The target is a bacterial peroxidase, or possibly one domain of it: MTLDEALVKALVEDYENAALSEADRAMLDYVTTLTKDATLITPKDHERLRSVGFDDRGILQITLIASWFNYINRVADALGVGRD

The starting design is a 94-residue minibinder: PSKRAKKIREIAKELVELAEEIMDNEGELSPFQKNAKENAVAFLILKYLDEEKLEKAVPVYEEKIKNETDPYKKKILKKELKIIKKIIEVLRNQ

Co-folded model of the target and the binder:
Amino acid sequence: MTLDEALVKALVEDYENAALSEADRAMLDYVTTLTKDATLITPKDHERLRSVGFDDRGILQITLIASWFNYINRVADALGVGRD
Amino acid sequence: PSKRAKKIREIAKELVELAEEIMDNEGELSPFQKNAKENAVAFLILKYLDEEKLEKAVPVYEEKIKNETDPYKKKILKKELKIIKKIIEVLRNQ
């Protein structure tokens, strides 16, 4: 399941309506929640990921990658406030 | 497949590989997990990053690299900065 142009467009506009596998949808829901408010992540979110085929290493890895994106965004926002 | 989509897919592969390198090389993740992570990374790039924000991260990484004394950690930071610059280029070419 490789990324293609139609999938890329759907992801940008609204992945809720895209033709996604359950695994991709579970993963996108997870990273979206993590990005918006990590305190909303619960064991049920991890159970959903495991139910569609992710193991604990896979869950940890994507959590770290998504957190890396959030780190970069937060640094950029904080350093840009009132500096110009 | 568009040129932009191919570049984003390549960037996503590099990030997944870097994360595997950082986490430990005990056992390989299945192709299923790698593919799903690549899709999620492409989503994060397209949905939540923009060129102007990422450009502000470049000097932060340059300073971290300058001050880092551990050769392994320095190597990882350099790989991260390279990926950040590739993302900037892809987002700029809209």
């Amino acid at each position: 399941m490789t990324l293609d142009e139609a999938l890329v467009k759907a992801l940008v506009e609204d992945y809720e309506n895209a033709a996604l596998s359950e695994a991709d949808r579970a993963m996108l829901d997870y990273v979206t929640t993590l990005t918006k408010d990590a305190t909303l992540i619960t064991p049920k979110d991890h159970e959903r990921l495991r139910s569609v085929g992710f193991d604990d290493r896979g869950i940890l890895q994507i959590t770290l990658i998504a957190s890396w994106f959030n780190y970069i965004n937060r640094v950029a926002d904080a350093l840009g406030v009132g500096r110009d | 497949p568009s040129k932009r989509a191919k570049k984003i897919r390549e960037i996503a592969k590099e990030l997944v590989e870097l994360a595997e390198e950082i986490m430990d090389n005990e056992g390989e993740l299945s192709p299923f997990q790698k593919n799903a992570k690549e899709n999620a990374v492409a989503f994060l790039i397209l949905k939540y990053l923009d060129e102007e924000k990422l450009e502000k991260a470049v000097p932060v990484y340059e300073e971290k690299i300058k001050n880092e004394t551990d050769p392994y950690k320095k190597k990882i930071l350099k790989k991260e900065l390279k990926i950040i610059k590739k993302i900037i280029e892809v987002l700029r070419n809209q």

The site is mostly helical. Target Leu64, Ile65, Trp68, Phe69 and Ile72 form a hydrophobic ridge, with Arg57 toward one end and Asp77 toward the other. Beside it, target Leu11, Val12, Tyr15, Leu28 and Val31 offer more nonpolar surface. The binder lays its second helix across both patches, while helices 1, 3 and 4 meet the ridge. The structures here are computer models, and every effect on binding is predicted from them rather than measured.

## Mutant 1: positions 46, 48, 61 and 80

Leu46→Glu, Tyr48→His, Tyr61→Arg and Glu80→Ser together give a large predicted loss. In the starting design, binder Leu46 rests against target Val8 and Val12, while binder Tyr61 hydrogen-bonds to target Trp68 and covers Tyr71 and Ile72. Charges probably suit neither greasy spot, but the mutant cannot be placed reliably, so its contacts are unknown.

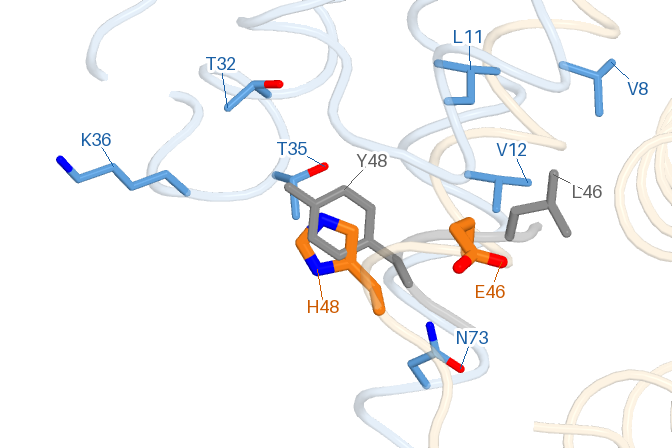
Tyr48→His and Leu46→Glu, with old side chains gray, new ones orange, and target residues including Val8, Val12, Thr35 and Asn73 blue. These views use one predicted model apiece and draw its polar contacts as dashes; the text goes by what most predictions agree on, which may be fewer bonds.

## Mutant 2: positions 16, 23, 36 and 41

With Val16→Met, Met23→Tyr, Ala36→His and Val41→Asp, the binder comes out far behind in the prediction, with no dependable pose. Binder Val41 normally sits on target Ile65 and Phe69, where a carboxylate would be costly to bury. The larger side chains at the other three positions may also crowd the interface.

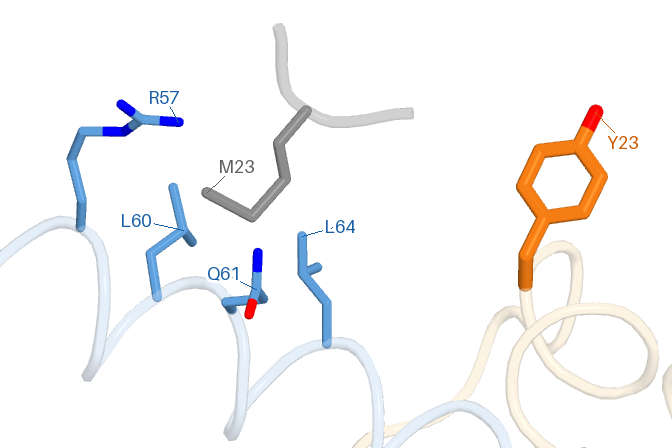
Met23→Tyr, laid onto the earlier pose, beside target Arg57, Leu60, Gln61 and Leu64.

## Mutant 3: positions 32, 35, 48 and 53

Phe32→Asp, Asn35→Glu, Tyr48→Asp and Lys53→Leu leave the prediction about level and are not kept. Binder Asp32 lets go of target Ala23, and binder Glu35 gives up target Met1 and only grazes Asp24. Binder Asp48 loses target Thr35 but adds hydrogen bonding to Asn73, while binder Leu53 still meets target Ala76 without the salt bridge to Asp77. Either these positions are forgiving or the changes offset one another.

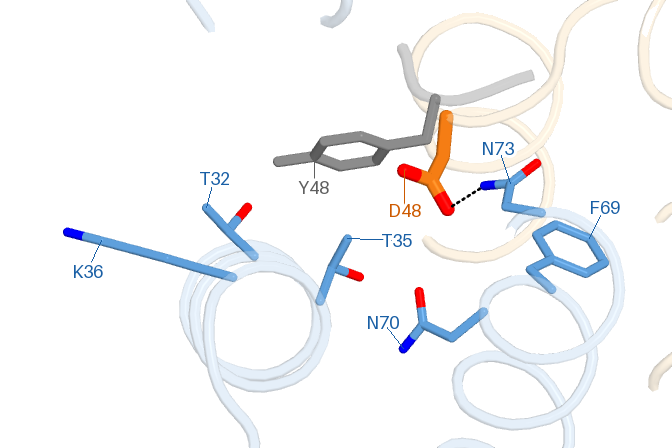
Tyr48→Asp near target Thr35, Lys36, Phe69 and Asn73.

## Mutant 4: positions 15, 32, 45 and 54

Combining Leu15→Ala, Phe32→Glu, Ile45→Lys and Leu54→Met is expected to hurt badly. Binder Leu15 and Ile45 both cover target Phe69 in the current lead, and the leucine also reaches Trp68. Shortening one and charging the other plausibly spoils the fit to the ridge, although there is no trustworthy complex to confirm it.

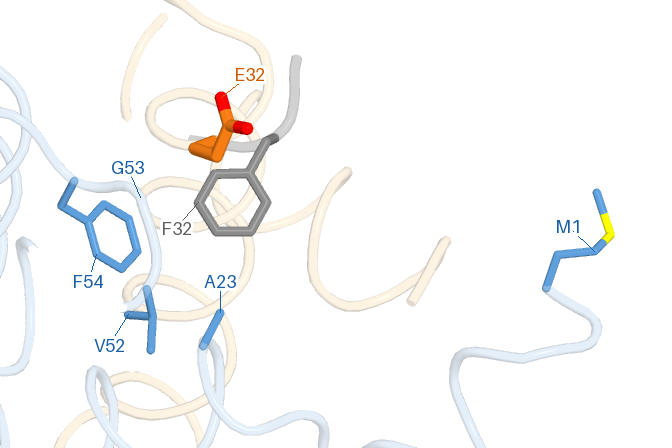
Phe32→Glu with target Met1, Ala23 and Phe54.

## Mutant 5: positions 44, 47, 56 and 80

Leu44→Val, Lys47→Phe, Lys56→Arg and Glu80→Gln fall far behind in the prediction, and the binding mode becomes uncertain. Binder Leu44 reaches from helix 2 to target Val31, Ala66 and Phe69. Valine is shorter and less comfortable in a helix, so it may underfill that space, but its effect cannot be separated from the others.

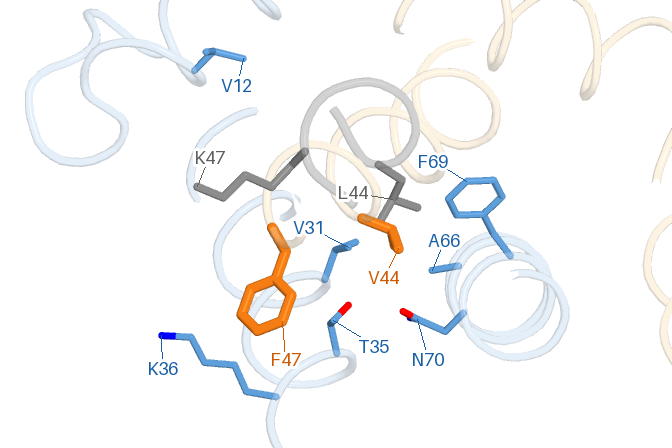
Leu44→Val and Lys47→Phe among target Val12, Val31, Ala66 and Phe69.

## Mutant 6: positions 10, 43, 47 and 48

For Glu10→Lys, Phe43→Tyr, Lys47→Ala and Tyr48→Pro, the predicted loss is large. Binder Phe43 nestles among target Leu11, Tyr15, Leu28 and Val31, where an added hydroxyl might lack a partner. Proline could also distort the end of binder helix 2. With no settled pose, both remain inferences.

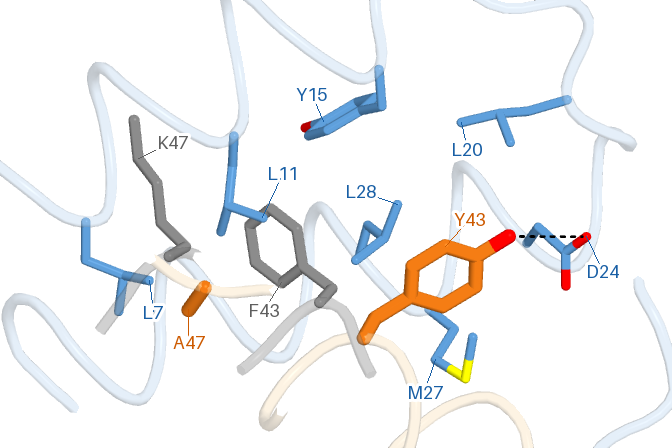
Phe43→Tyr and Lys47→Ala, shown with target Leu11, Tyr15, Met27 and Leu28.

## Mutant 7: positions 8, 23, 41 and 56

Ile8→Trp, Met23→His, Val41→Arg and Lys56→Phe are together expected to hurt. Binder Met23 ordinarily lies along target Leu60, Gln61 and Leu64, and binder Val41 faces the ridge. Both become more polar, which likely suits those surfaces poorly, though the model leaves the new contacts unresolved.

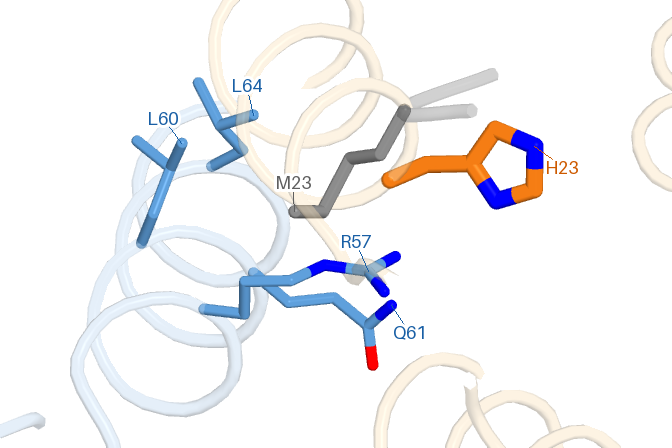
Met23→His, superimposed on the earlier pose, near target Leu60, Gln61 and Leu64.

## Mutant 8: position 35

Asn35→Ile alone produces a large predicted loss and no reliable placement. The binder's asparagine, on helix 2, touches target Met1 and hydrogen-bonds to its backbone, which an isoleucine side chain cannot do. Yet mutant 3 loses that bond with glutamate and holds level. The trouble may therefore be isoleucine's branched, nonpolar character more than the missing bond.

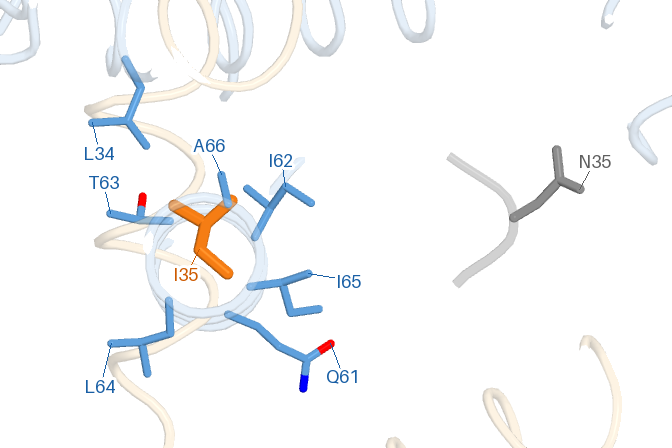
Asn35→Ile, laid onto the earlier pose, with target Leu34, Gln61, Ile62 and Ile65.

## Mutant 9: positions 2, 37, 39 and 47

Ser2→Gln, Lys37→His, Asn39→Phe and Lys47→Pro put the binder far behind in the prediction. In the current lead, binder Lys37 hydrogen-bonds to target Gln61, and binder Asn39 to target Asp24. Phenylalanine cannot replace the latter bond, and proline may disrupt helix 2. The modelled complex is too uncertain to say which matters.

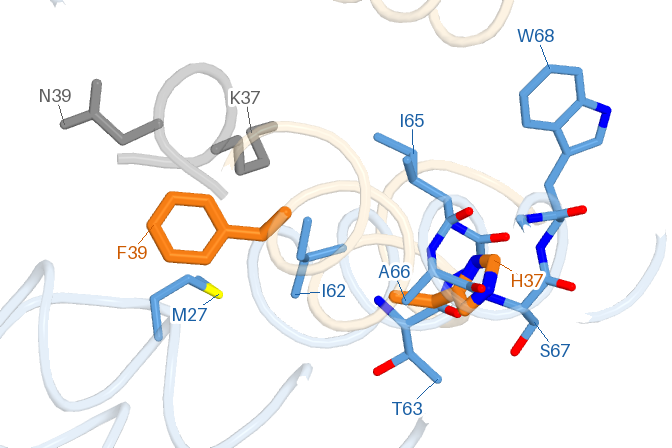
Asn39→Phe and Lys37→His, overlaid on the earlier pose, with target Met27, Ile65 and Phe69.

## Mutant 10: position 23

Met23→Arg is expected to hurt. It replaces a flexible nonpolar chain on binder helix 1, next to target Leu60 and Leu64, with a positive charge near target Arg57. No firm pose emerges, but a preference for a slim hydrophobic residue would also fit the mutants carrying tyrosine and histidine here.

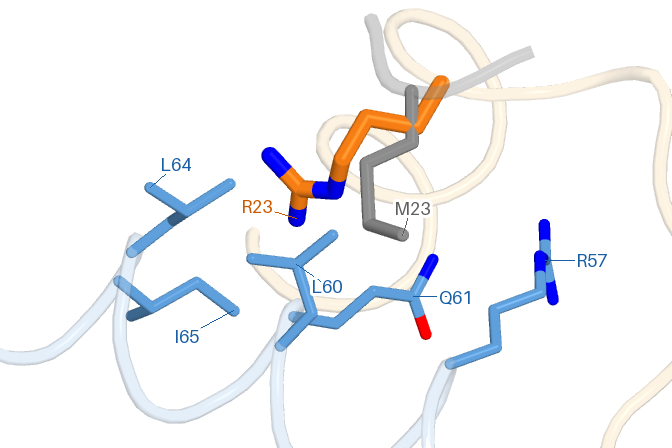
Met23→Arg beside target Arg57, Leu60, Gln61 and Leu64.

## Mutant 11: positions 19, 35, 45 and 49

The swaps Ala19→Phe, Asn35→Ser, Ile45→Asn and Leu49→Gly bring a steep predicted loss, without a credible docked structure. Binder Ala19 sits against target Gln61 and Ile65, where a phenyl ring may not fit. Binder Ile45 and Leu49 both touch target Phe69, so replacing them presumably strips hydrophobic cover from that ring.

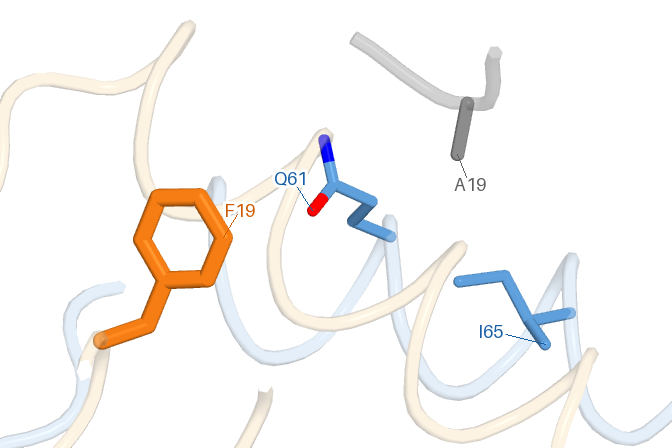
Ala19→Phe, placed on the earlier pose, next to target Gln61 and Ile65.

## Mutant 12: position 48

Tyr48→Trp makes essentially no difference to the prediction and is not carried forward. Like tyrosine, the binder's tryptophan leans on target Thr35 and keeps a backbone hydrogen bond to target Asn73. That bond needs no particular ring, and the larger one finds no new partner.

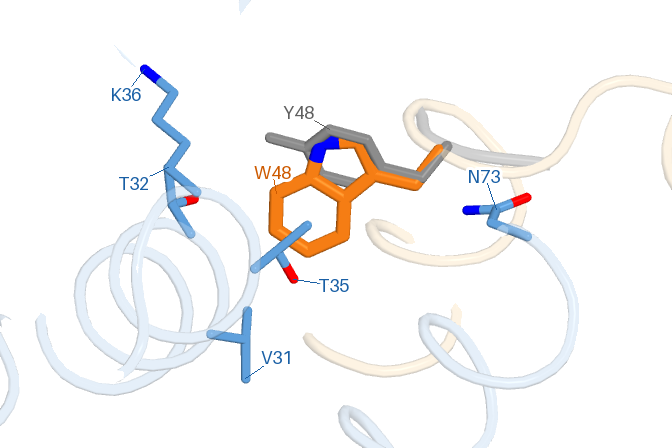
Tyr48→Trp near target Thr32, Thr35, Lys36 and Asn73.

## Mutant 13: position 56

Lys56→Glu comes out far behind in the prediction, so the starting design remains the current lead. The lysine, on binder helix 3, merely rests against target Gly80, which does not explain so large an effect. Repulsion from target Asp77 is conceivable, but the mutant has no clear pose in which to check.

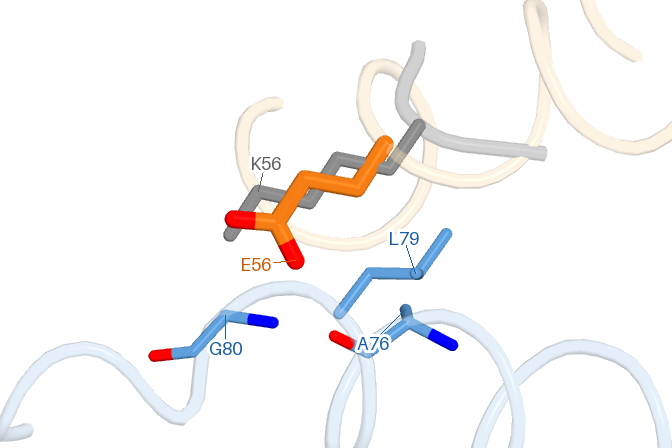
Lys56→Glu with target Ala76, Leu79 and Gly80.

## Mutant 14: position 32

Phe32→Lys is expected to help, and this mutant becomes the current lead. The lysine on binder helix 2 touches target Ala23, as the ring does in the starting design. Elsewhere, binder Lys53 picks up target Asn73, and binder Val41 slips off target Phe69. Lysine may keep the contact through its methylenes while offering water a charged tip, but the contacts alone do not account for the gain.

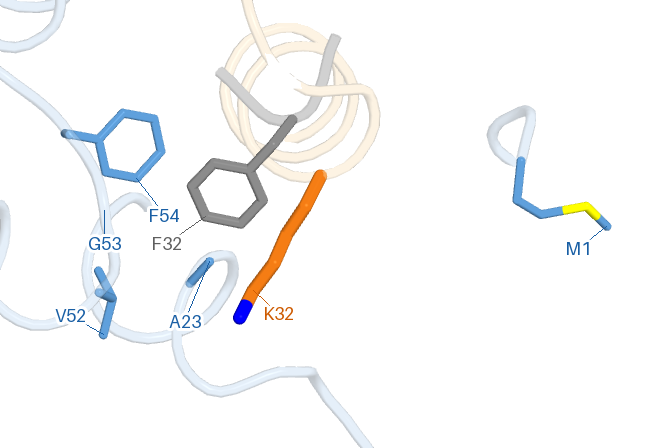
Phe32→Lys near target Met1, Ala23, Val52 and Phe54.

## Mutant 15: positions 19, 25, 37 and 57

Added to the Lys32 design, Ala19→Val, Asn25→Glu, Lys37→Leu and Ala57→Leu yield a large predicted gain, and all four pass into the current lead.

Three swaps add nonpolar contact along the ridge. On helix 1, binder Val19 keeps target Gln61 and Ile65 and now reaches Leu64. On helix 2, binder Leu37 trades the lysine's hydrogen bond with target Gln61 for packing against Ile65. On helix 3, where alanine only brushes target Ile72, binder Leu57 covers target Ile72, Val75 and Ala76. The fourth swap, in the loop after helix 1, adds a salt bridge to an existing contact with target Arg57.

The interface also shifts elsewhere. Binder Arg4 pairs with target Glu5, and binder Ala5 and Ile8 meet target Leu3. Binder Ala36 and Val41 lose target Phe54 and Ile65 respectively, and binder Tyr48 loses its backbone bond to target Asn73. Fuller packing and matched charges probably outweigh these losses, though no single swap can take the credit.

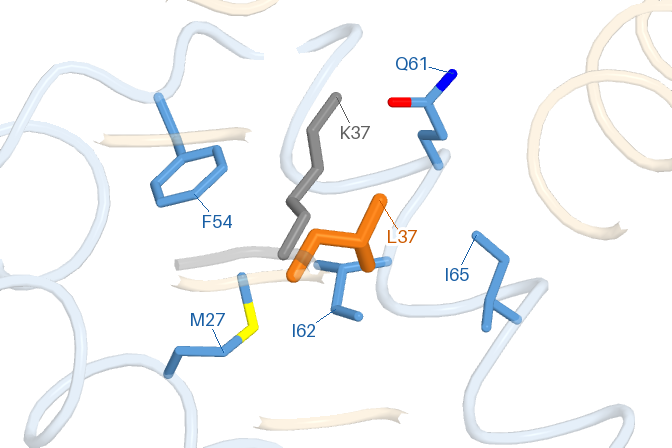
Lys37→Leu among target Met27, Phe54, Gln61, Ile62 and Ile65.

## Mutant 16: positions 4, 19, 56 and 57

Arg4→His, Val19→Leu, Lys56→Ala and Leu57→Val are expected to hurt considerably and are dropped. Binder His4 loses the salt bridge to target Glu5, and binder Ala5 and Ile8 leave target Leu3, suggesting a looser hold at the start of helix 1. Binder Ala56 meets target Leu79 and Arg83 instead of Gly80. Binder Leu19 and Val57 keep the same partners, though perhaps less snugly. Contacts gained elsewhere, such as binder Val41 with target Ile65, evidently do not compensate.

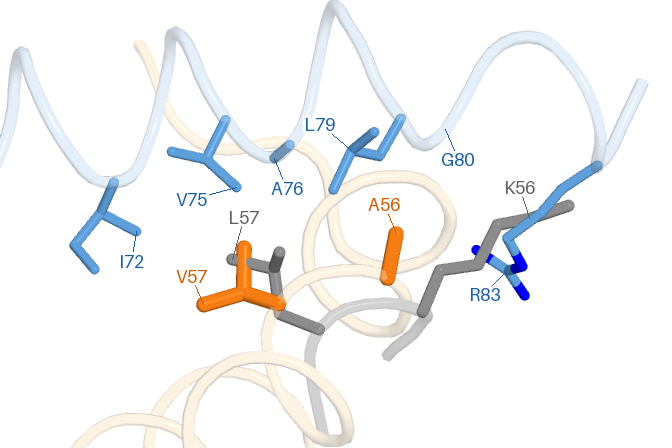
Leu57→Val and Lys56→Ala with target Ile72, Val75, Ala76, Leu79 and Arg83.

## What this target wants

The best design overall is mutant 15, which carries Ala19→Val, Asn25→Glu, Phe32→Lys, Lys37→Leu and Ala57→Leu. It comes out far ahead of the start in the prediction, with a confidently modelled interface.

Its sequence is: PSKRAKKIREIAKELVELVEEIMDEEGELSPKQKNALENAVAFLILKYLDEEKLEKLVPVYEEKIKNETDPYKKKILKKELKIIKKIIEVLRNQ

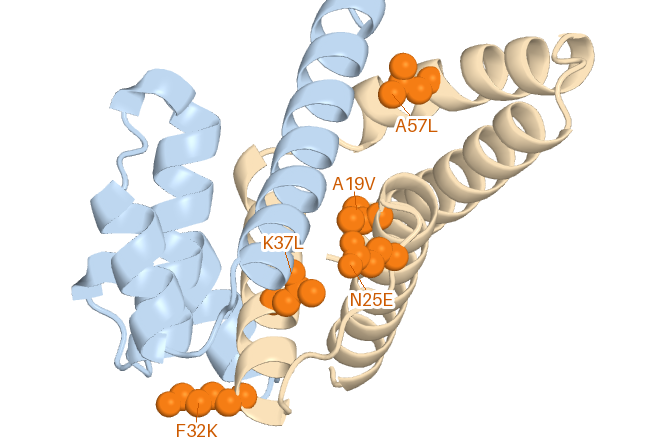
The whole final complex, with the target pale blue, the binder pale orange and the side chains that differ from the start as orange spheres.

The predictions favor continuous hydrophobic cover of the target's ridge. Binder Leu15, Val41, Leu44, Ile45 and Leu49 surround target Phe69, isoleucines on binder helix 4 meet target Trp68, and binder Phe43 occupies the neighbouring patch. Moderately sized nonpolar side chains extend that cover: the original Met23, plus Val19, Leu37 and Leu57, whose benefit is predicted only as part of a group. At the edges, the favored design pairs binder Arg4, Glu25 and Lys53 with target Glu5, Arg57 and Asp77 respectively. The predictions also prefer lysine at binder positions 32 and 56 and a polar residue at 35, while 48 accepts tyrosine or tryptophan.

The clearest things to avoid, each predicted to hurt alone, are Met23→Arg, Asn35→Ile and Lys56→Glu. Less directly, the combined mutants argue against charging or shrinking the binder residues around target Phe69, and against proline in binder helix 2.